# Designing a nanobody against a Terrisporobacter S1 motif domain-containing protein

The surface covered by this nanobody, on an S1 motif domain-containing protein from Terrisporobacter, consisted mostly of strands rich in isoleucine and leucine, with some polar side chains and adjoining loops. Every structure and outcome here reflects a computed view of the interface, and none was measured in a laboratory.

Target sequence: MIIKYTEEDIVSMEIMNKIFCKGTIMTIGGDRIPLKLPGTYILELGYEGNKYEINDKEIFDSYEVGQFIKLKLVESLDQNRNIIKYDLLKLK

Starting nanobody: QVQLQESGGGLVQAGGSLRLSCAASGSLFFVYGMGWYRQAPGKQREFVAISVEEQQYYAGSVKGRFTISRDNAKNTVYLQMNSLEPEDTAVYYCNVIWAQEQYWGQGTQVTVSA

Backbone model:
């Protein structure tokens, strides 16, 4: 995929779903290194027909499904303006 | 959700050095770990190095020769590979741990000639 455009804007996204998973242990590598993974605080967000996700405890604790949150959305687009990738940034 | 873009592979003579990079993007407010695995022909994929919570972990075969580092502002991980040996020849895969899931890059070829 080739990036043709990069656009950013402050947008209002709807909280569509909230998913909490408690912390766990993941073993990686051939040496079986135990990693203590923190719990996750995932919000599924909707904006202009697209789905976005964030993992953030502060936002998770502050917002409920159906509410809107303002975030900076940075998108990289191909020549047909399809989203190749995105980043979401907190304001402030 | 997580998009990974790797670079820095290539051909190098034994004793040489390469630096790999991998940039992660997407909904990445908190990336727990970023690292590297590799797979040589006919072998299973094996762990190389990972950076987690300001700690660095290395496979025994690369300790002292490889250095992992990370730029959290850019969600980018680097692997500095020094004193390369022919047995380091492999496809190197970027690995990211986000939201308790692992994400993988497409891989970059590293070839070390005698």
């Amino acid at each position: 995929m080739i990036i043709k455009y990069t656009e950013e804007d402050i947008v209002s996204m709807e909280i569509m779903n909230k998913i909490f998973c408690k912390g766990t242990i993941m073993t990686i590598g051939g040496d079986r290194i135990p990693l203590k993974l923190p719990g996750t605080y995932i919000l599924e967000l909707g904006y202009e027909g697209n789905k976005y996700e964030i993992n953030d405890k502060e936002i998770f604790d502050s917002y409920e499904v159906g509410q809107f949150i303002k975030l900076k959305l940075v998108e990289s687009l191909d020549q047909n303006r399809n989203i190749i990738k995105y980043d979401l940034l907190k304001l402030k | 959700q997580v998009q990974l873009q790797e670079s820095g592979g290539g051909l190098v003579q034994a004793g040489g050095s390469l630096r790999l990079s991998c940039a992660a993007s997407g909904s990445l407010f908190f990336v727990y770990g970023m690292g590297w695995y590799r797979q040589a022909p006919g072998k299973q994929r094996e762990f190389v190095a990972i950076s987690v919570e300001e700690q660095q972990y290395y496979a025994g075969s690369v300790k002292g020769r490889f250095t992992i580092s990370r730029d959290n502002a850019k969600n980018t991980v680097y692997l500095q590979m020094n004193s390369l040996e022919p047995e380091d020849t492999a496809v190197y895969y970027c690995n990211v741990i986000w939201a308790q899931e692992q994400y993988w890059g497409q891989g970059t070829q590293v070839t070390v000639s005698a």

Numbering runs sequentially along each chain, without an antibody scheme. Initially, the binder's first recognition loop, CDR1, reached target Ile54 and the stretch around Tyr86. CDR2 lay against target Ile28, Ile33 and Leu35, and CDR3 against Met26, Thr40 and Ile42. Each round made several swaps in the baseline, the best binder so far.

Round 1. Phe29Leu + Ile97His + Ala99Ser + Gln100Met ranked far worse than the starting baseline. In CDR1, Phe29 had rested on target Ile54 and Leu88, while CDR3's Gln100 had hydrogen-bonded to the target backbone, a role methionine cannot fill. The variant could not be placed reliably, leaving the cause uncertain.

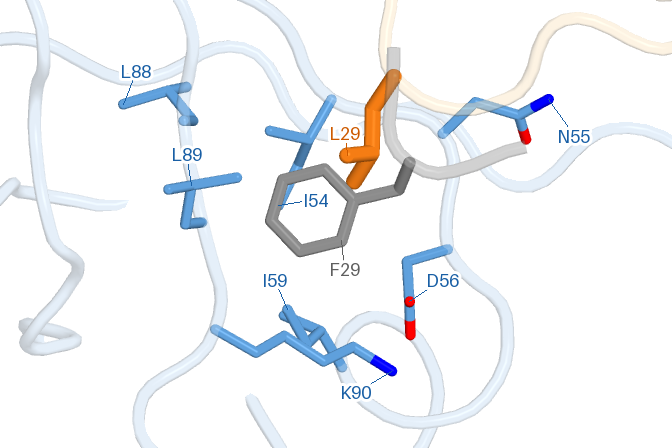
Phe29Leu overlaid on the earlier pose, with the old side chain gray, the new orange, and target residues including Ile54 and Leu88 blue. Dashes in these pictures mark polar contacts in a single prediction; the text counts only contacts that most of the models share.

Round 2. Gly26Arg + Tyr57Ser + Ala99Val + Gln102Ala was disfavored by the calculation. The binder shifted, and position 26 traded backbone hydrogen bonds with target Tyr86 and Asp87 for a bond to Ile83. Ser57 only grazed target Ile33 and Ala102 left Met26, suggesting that the shorter side chains surrendered useful packing.

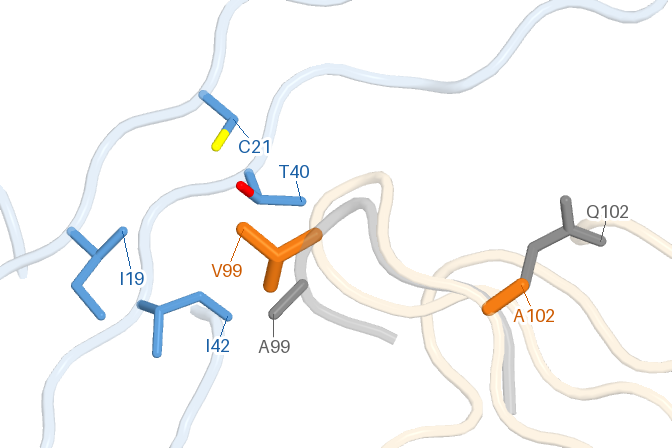
Ala99Val + Gln102Ala in the new pose, with target Cys21, Thr40 and Ile42.

Round 3. Ser27Ile + Phe29Asn + Trp98Ser + Gln100Met was computed to be strongly unfavorable. The swaps removed two aromatic rings from target Ile54, along with polar groups that had bonded to target Tyr86, Lys22 and Pro38. No dependable pose emerged to show which loss mattered.

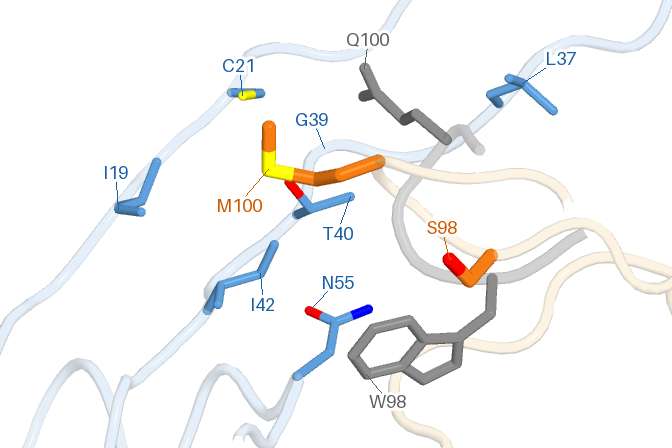
Gln100Met + Trp98Ser overlaid on the earlier pose, near target Leu37, Thr40 and Asn55.

Round 4. Gly26Ser + Phe29Trp + Val52Gln + Tyr57Phe ranked worse. Gly26 had paired its backbone with target Tyr86, and Val52 had touched target Leu35. Extra bulk in CDR1 or a polar group beside that leucine may have fitted poorly, but the new contacts could not be established.

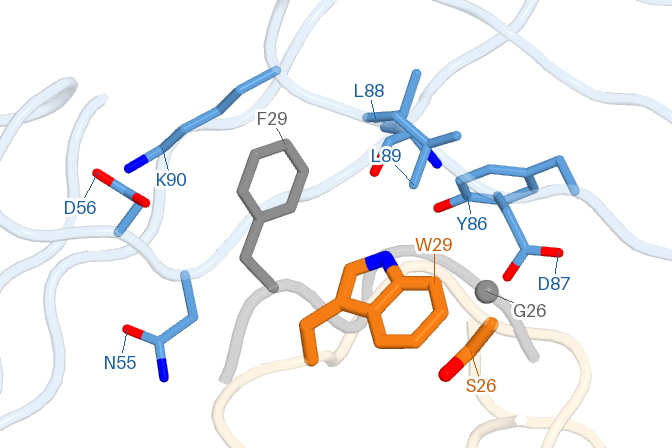
Phe29Trp + Gly26Ser overlaid on the earlier pose, near target Tyr86, Asp87 and Leu88.

Round 5. Trp98Arg + Ala99Leu + Gln100Asn left the ranking essentially unchanged. In a shifted pose, Arg98 replaced tryptophan's packing on target Ile54 and Asn55 with a salt bridge to target Glu53, while Leu99 and Asn100 met target Cys21. Contacts lost by binder Ser25 and Ser27 may have offset these gains. The starting design remained the baseline.

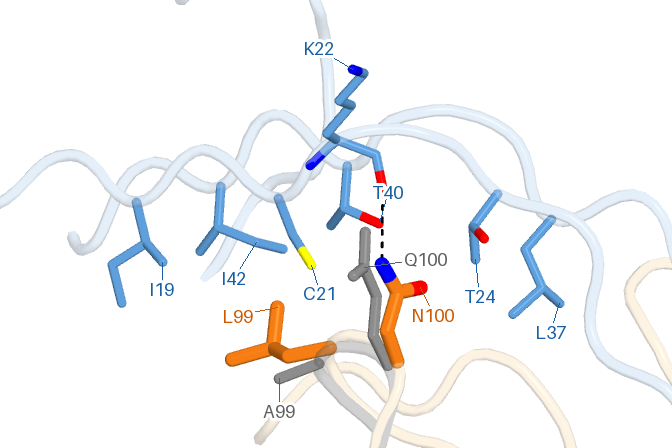
Gln100Asn + Ala99Leu in the new pose, with target Cys21, Lys22 and Thr40.

Round 6. Phe29Ala + Tyr32Gln + Ala99Leu + Gln100Asn ranked far better and became the baseline. The binder moved, setting Leu99 against target Ile19, Cys21 and Thr40. Asn100 kept a hydrogen bond to the target backbone at Lys22, and Gln32 made one at Pro38. With the ring at 29 gone, binder Phe30 settled onto target Ile42, Glu53 and Ile54. Both CDR3 swaps had appeared in the neutral round 5, so their companions probably mattered.

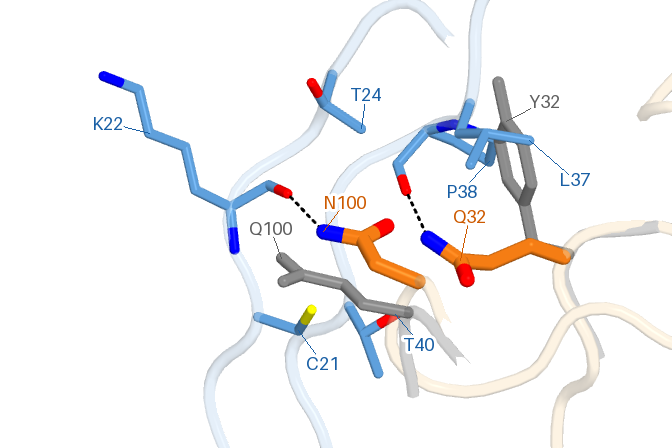
Gln100Asn + Tyr32Gln in the new pose, with target Lys22, Leu37 and Pro38.

Round 7. The calculation disfavored Ile50Phe + Tyr58Phe + Ile97Thr. Phe50 reached target Met26, but the smaller, more polar Thr97 let go of it. Binder Gln32 and Tyr57 also lost packing on target Pro38 and Ile33, respectively, which the added ring apparently could not offset.

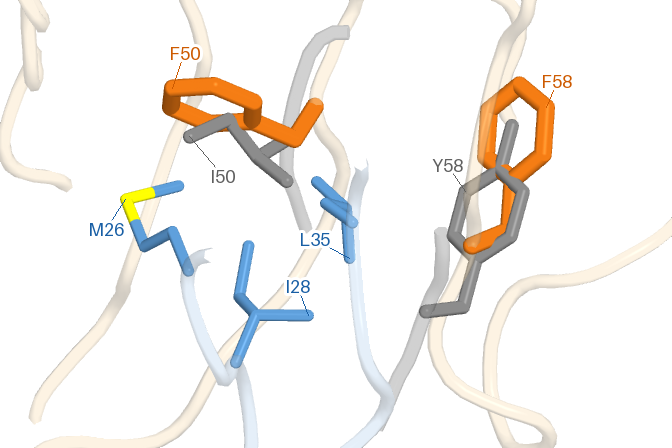
Ile50Phe + Tyr58Phe with target Met26, Ile28 and Leu35.

Round 8. Phe30Gly + Val31Ile + Glu101Leu was computed to be favorable and was carried forward. Gly30 gave up the ring's packing, but neighboring Ala29 moved onto target Glu53 and Ile54, perhaps because glycine let CDR1 relax. Positions 31 and 101 had no lasting target contact before or after, so contacts do not explain any contribution from them.

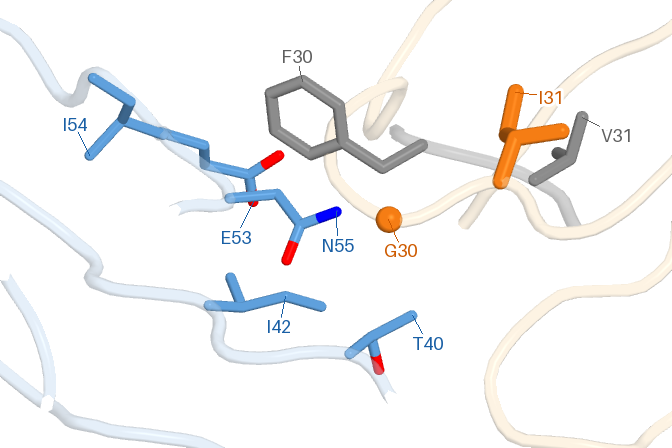
Phe30Gly + Val31Ile with target Ile42, Glu53 and Ile54.

Round 9. Tyr57Arg + Ala59Ile + Leu99Asp ranked worse than the new baseline. Arg57 held target Ile33 but lost Leu35. Leu99 had covered target Ile19 and Cys21, whereas Asp99 merely brushed the cysteine. Charged side chains probably suited these nonpolar patches poorly.

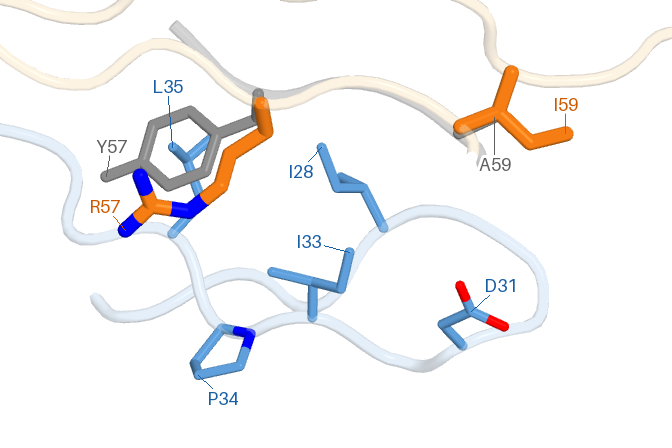
Tyr57Arg + Ala59Ile with target Asp31, Ile33 and Leu35.

Round 10. Ser27Lys + Ile97Met + Leu99Arg + Asn100Leu was strongly disfavored, despite new salt bridges from Lys27 to target Asp87 and from Arg99 to target Glu44 and Glu53. Leu100 could not reproduce asparagine's bond to target Lys22, and packing on target Ile19 disappeared. Exposed salt bridges often gain little over contact with water, which may explain why they did not compensate.

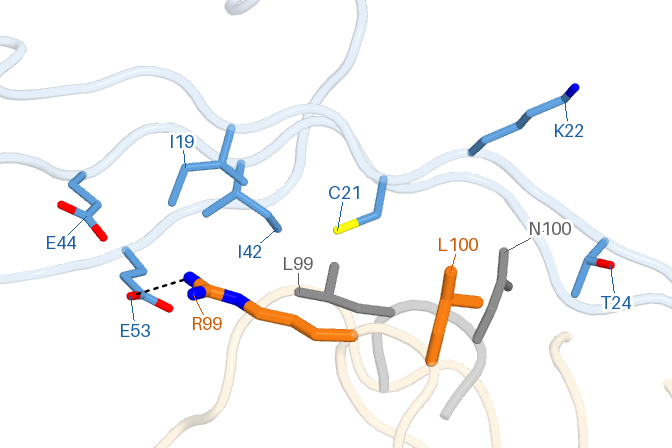
Leu99Arg + Asn100Leu with target Cys21, Lys22, Glu44 and Glu53.

Round 11. With Ala59Asn + Ile97Val + Asn100Val + Gln102Tyr, the design ranked far worse. Val100 lacked the amide that had bonded to target Lys22, and Val97, one carbon smaller than isoleucine, no longer reached target Met26. Tyr102 preserved its predecessor's contact with that methionine, making the valines likelier suspects.

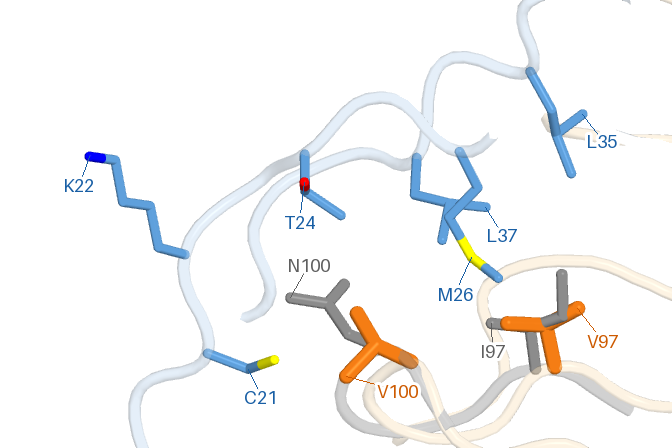
Asn100Val + Ile97Val with target Lys22, Met26 and Leu37.

Round 12. Ala29Arg + Gly30Gln + Ile97Val was computed to be highly unfavorable. Ala29 had sat against target Glu53 and Ile54, so long side chains there and at 30 may have crowded CDR1. However, Ile97 was also shortened again, and the pose was too uncertain to interpret.

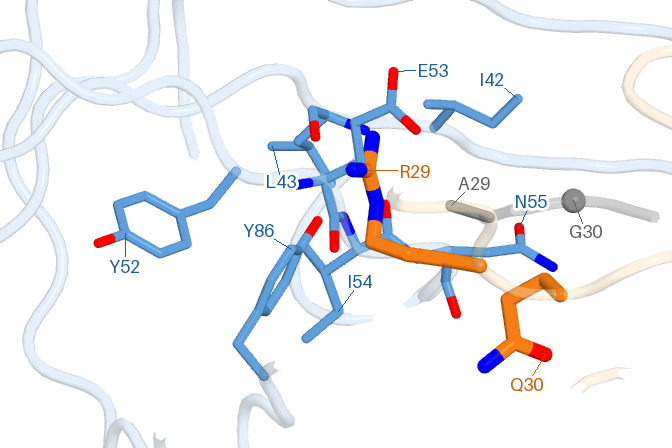
Ala29Arg + Gly30Gln overlaid on the earlier pose, near target Glu53, Ile54 and Asn55.

Round 13. The calculation favored Leu28Val + Gly33Ala + Trp98Arg, which became the baseline. Arg98 exchanged tryptophan's packing on target Ile42 for a salt bridge with target Glu53, while Val28 and Ala33 only skimmed the target. The charge pair was a plausible contributor, although it was never isolated and had also formed in the neutral round 5.

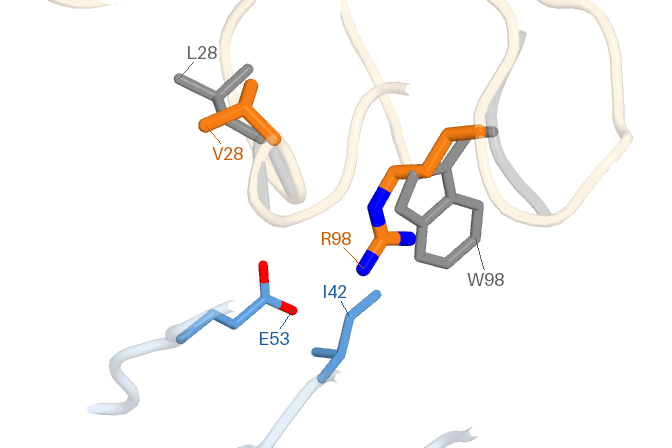
Trp98Arg + Leu28Val with target Ile42 and Glu53.

Round 14. Gly30Ser + Gln55Glu + Arg98Lys ranked worse. Ser30 gained packing on target Ile42, and binder position 55 stayed clear of the target. Lys98 kept the positive charge yet lost the bridge to target Glu53, hinting that arginine's reach and broad hydrogen-bonding tip mattered.

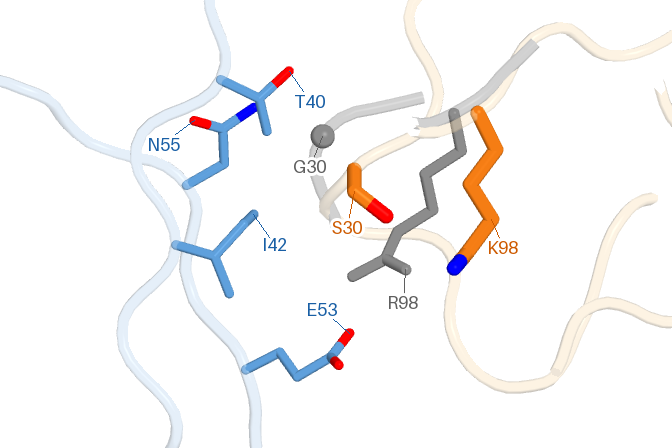
Gly30Ser + Arg98Lys with target Ile42, Glu53 and Asn55.

Round 15. Ala29Lys + Gly30Gln + Gln102Val was heavily disfavored by the calculation. Lys29 paired with target Asp87, and Gln30 bonded to target Asn55. Meanwhile, Val102 and Ile97 lost target Met26, and Gln32 stopped packing against target Leu37 and Pro38. Polar contacts at the edge seemed a poor trade for central packing.

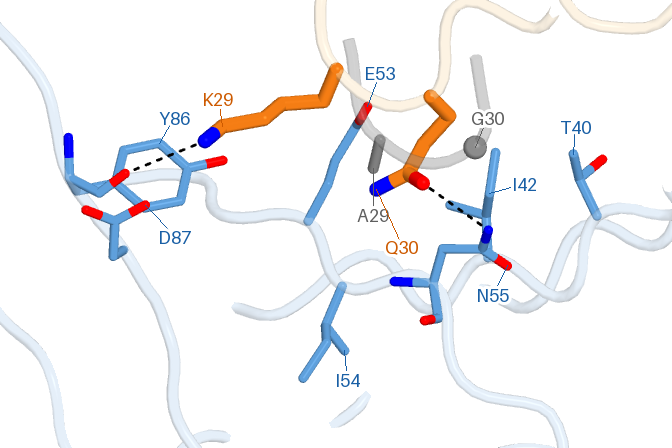
Ala29Lys + Gly30Gln with target Asn55, Tyr86 and Asp87.

Round 16. Ser27His + Val52Glu + Tyr57Leu + Asn100Ser was computed to be unfavorable. His27 bonded to target Glu53, and Leu57 retained tyrosine's partners. However, Glu52 put a charge beside target Leu35, and the short Ser100 lost the bond to target Lys22. Either could have hurt.

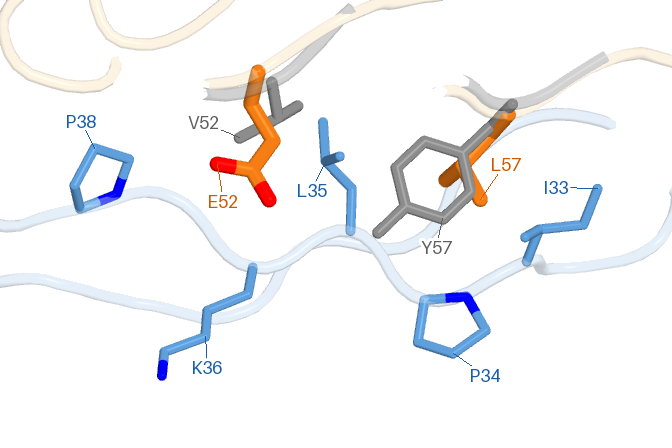
Tyr57Leu + Val52Glu with target Ile33, Leu35 and Pro38.

Round 17. Gly30Ser + Glu53Leu + Tyr58Gln + Ile97Gln ranked far worse. Binder Leu53 still met target Pro38, and Gln97 still met target Met26 and Leu37, although Tyr57 slipped off target Ile33. These modest changes hardly explain so large a drop, but burying a polar amide at 97 may have been costly.

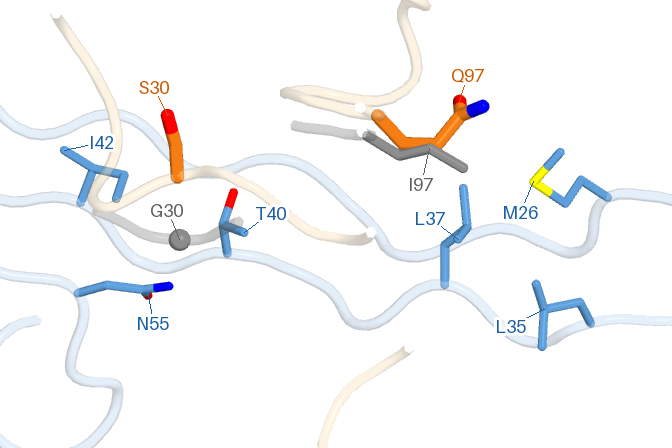
Ile97Gln + Gly30Ser with target Met26, Leu37 and Ile42.

Round 18. The calculation strongly disfavored Gly30Ile + Gln32His + Val52Ile + Leu99Phe. Gln32 had bonded to target Pro38, and Leu99 had rested on target Cys21. Every swap added bulk, so crowding was possible, but no trustworthy pose was available to confirm it.

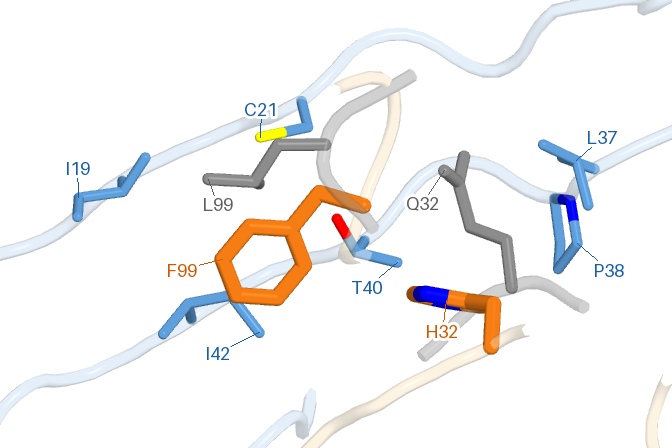
Leu99Phe + Gln32His overlaid on the earlier pose, near target Cys21, Leu37 and Pro38.

The best design came from round 13 and also carried the swaps of rounds 6 and 8. It ranked far better than the start, with a confidently predicted interface.

Final nanobody: QVQLQESGGGLVQAGGSLRLSCAASGSVAGIQAMGWYRQAPGKQREFVAISVEEQQYYAGSVKGRFTISRDNAKNTVYLQMNSLEPEDTAVYYCNVIRLNLQYWGQGTQVTVSA

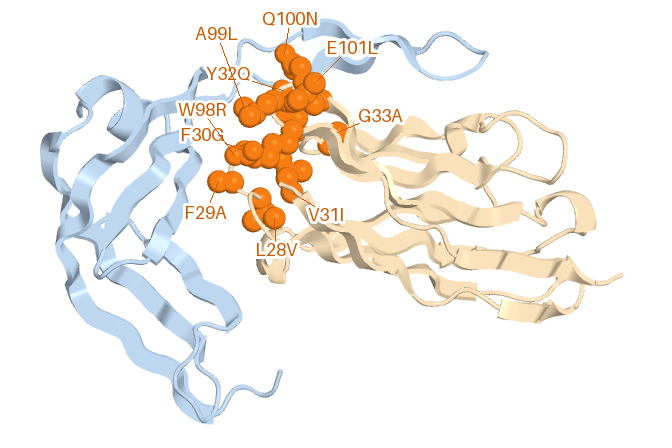
The final complex, with the target pale blue, the binder pale orange and side chains that differ from the start as orange spheres.

Because swaps always came in groups, preferences at single positions remain inferences. The predictions favored nonpolar cover for the target's strands: binder Phe47, Ile50, Val52 and Tyr57 over the patch formed by target Ile28, Ile33 and Leu35, Ile97 on target Met26 and Leu37, and Leu99 on target Cys21. Binder Gln102 and Glu53 added packing on target Met26 and Pro38, respectively.

Around that core, they favored amides that reached the target backbone, Gln32 to Pro38 and Asn100 to Lys22, along with Arg98 opposite target Glu53 and small residues at binder positions 29 and 30. In this pose, they disfavored designs that enlarged those small residues, replaced Ile97, removed the amide at 100, or put charge at 52, 57 or 99, even when new salt bridges appeared.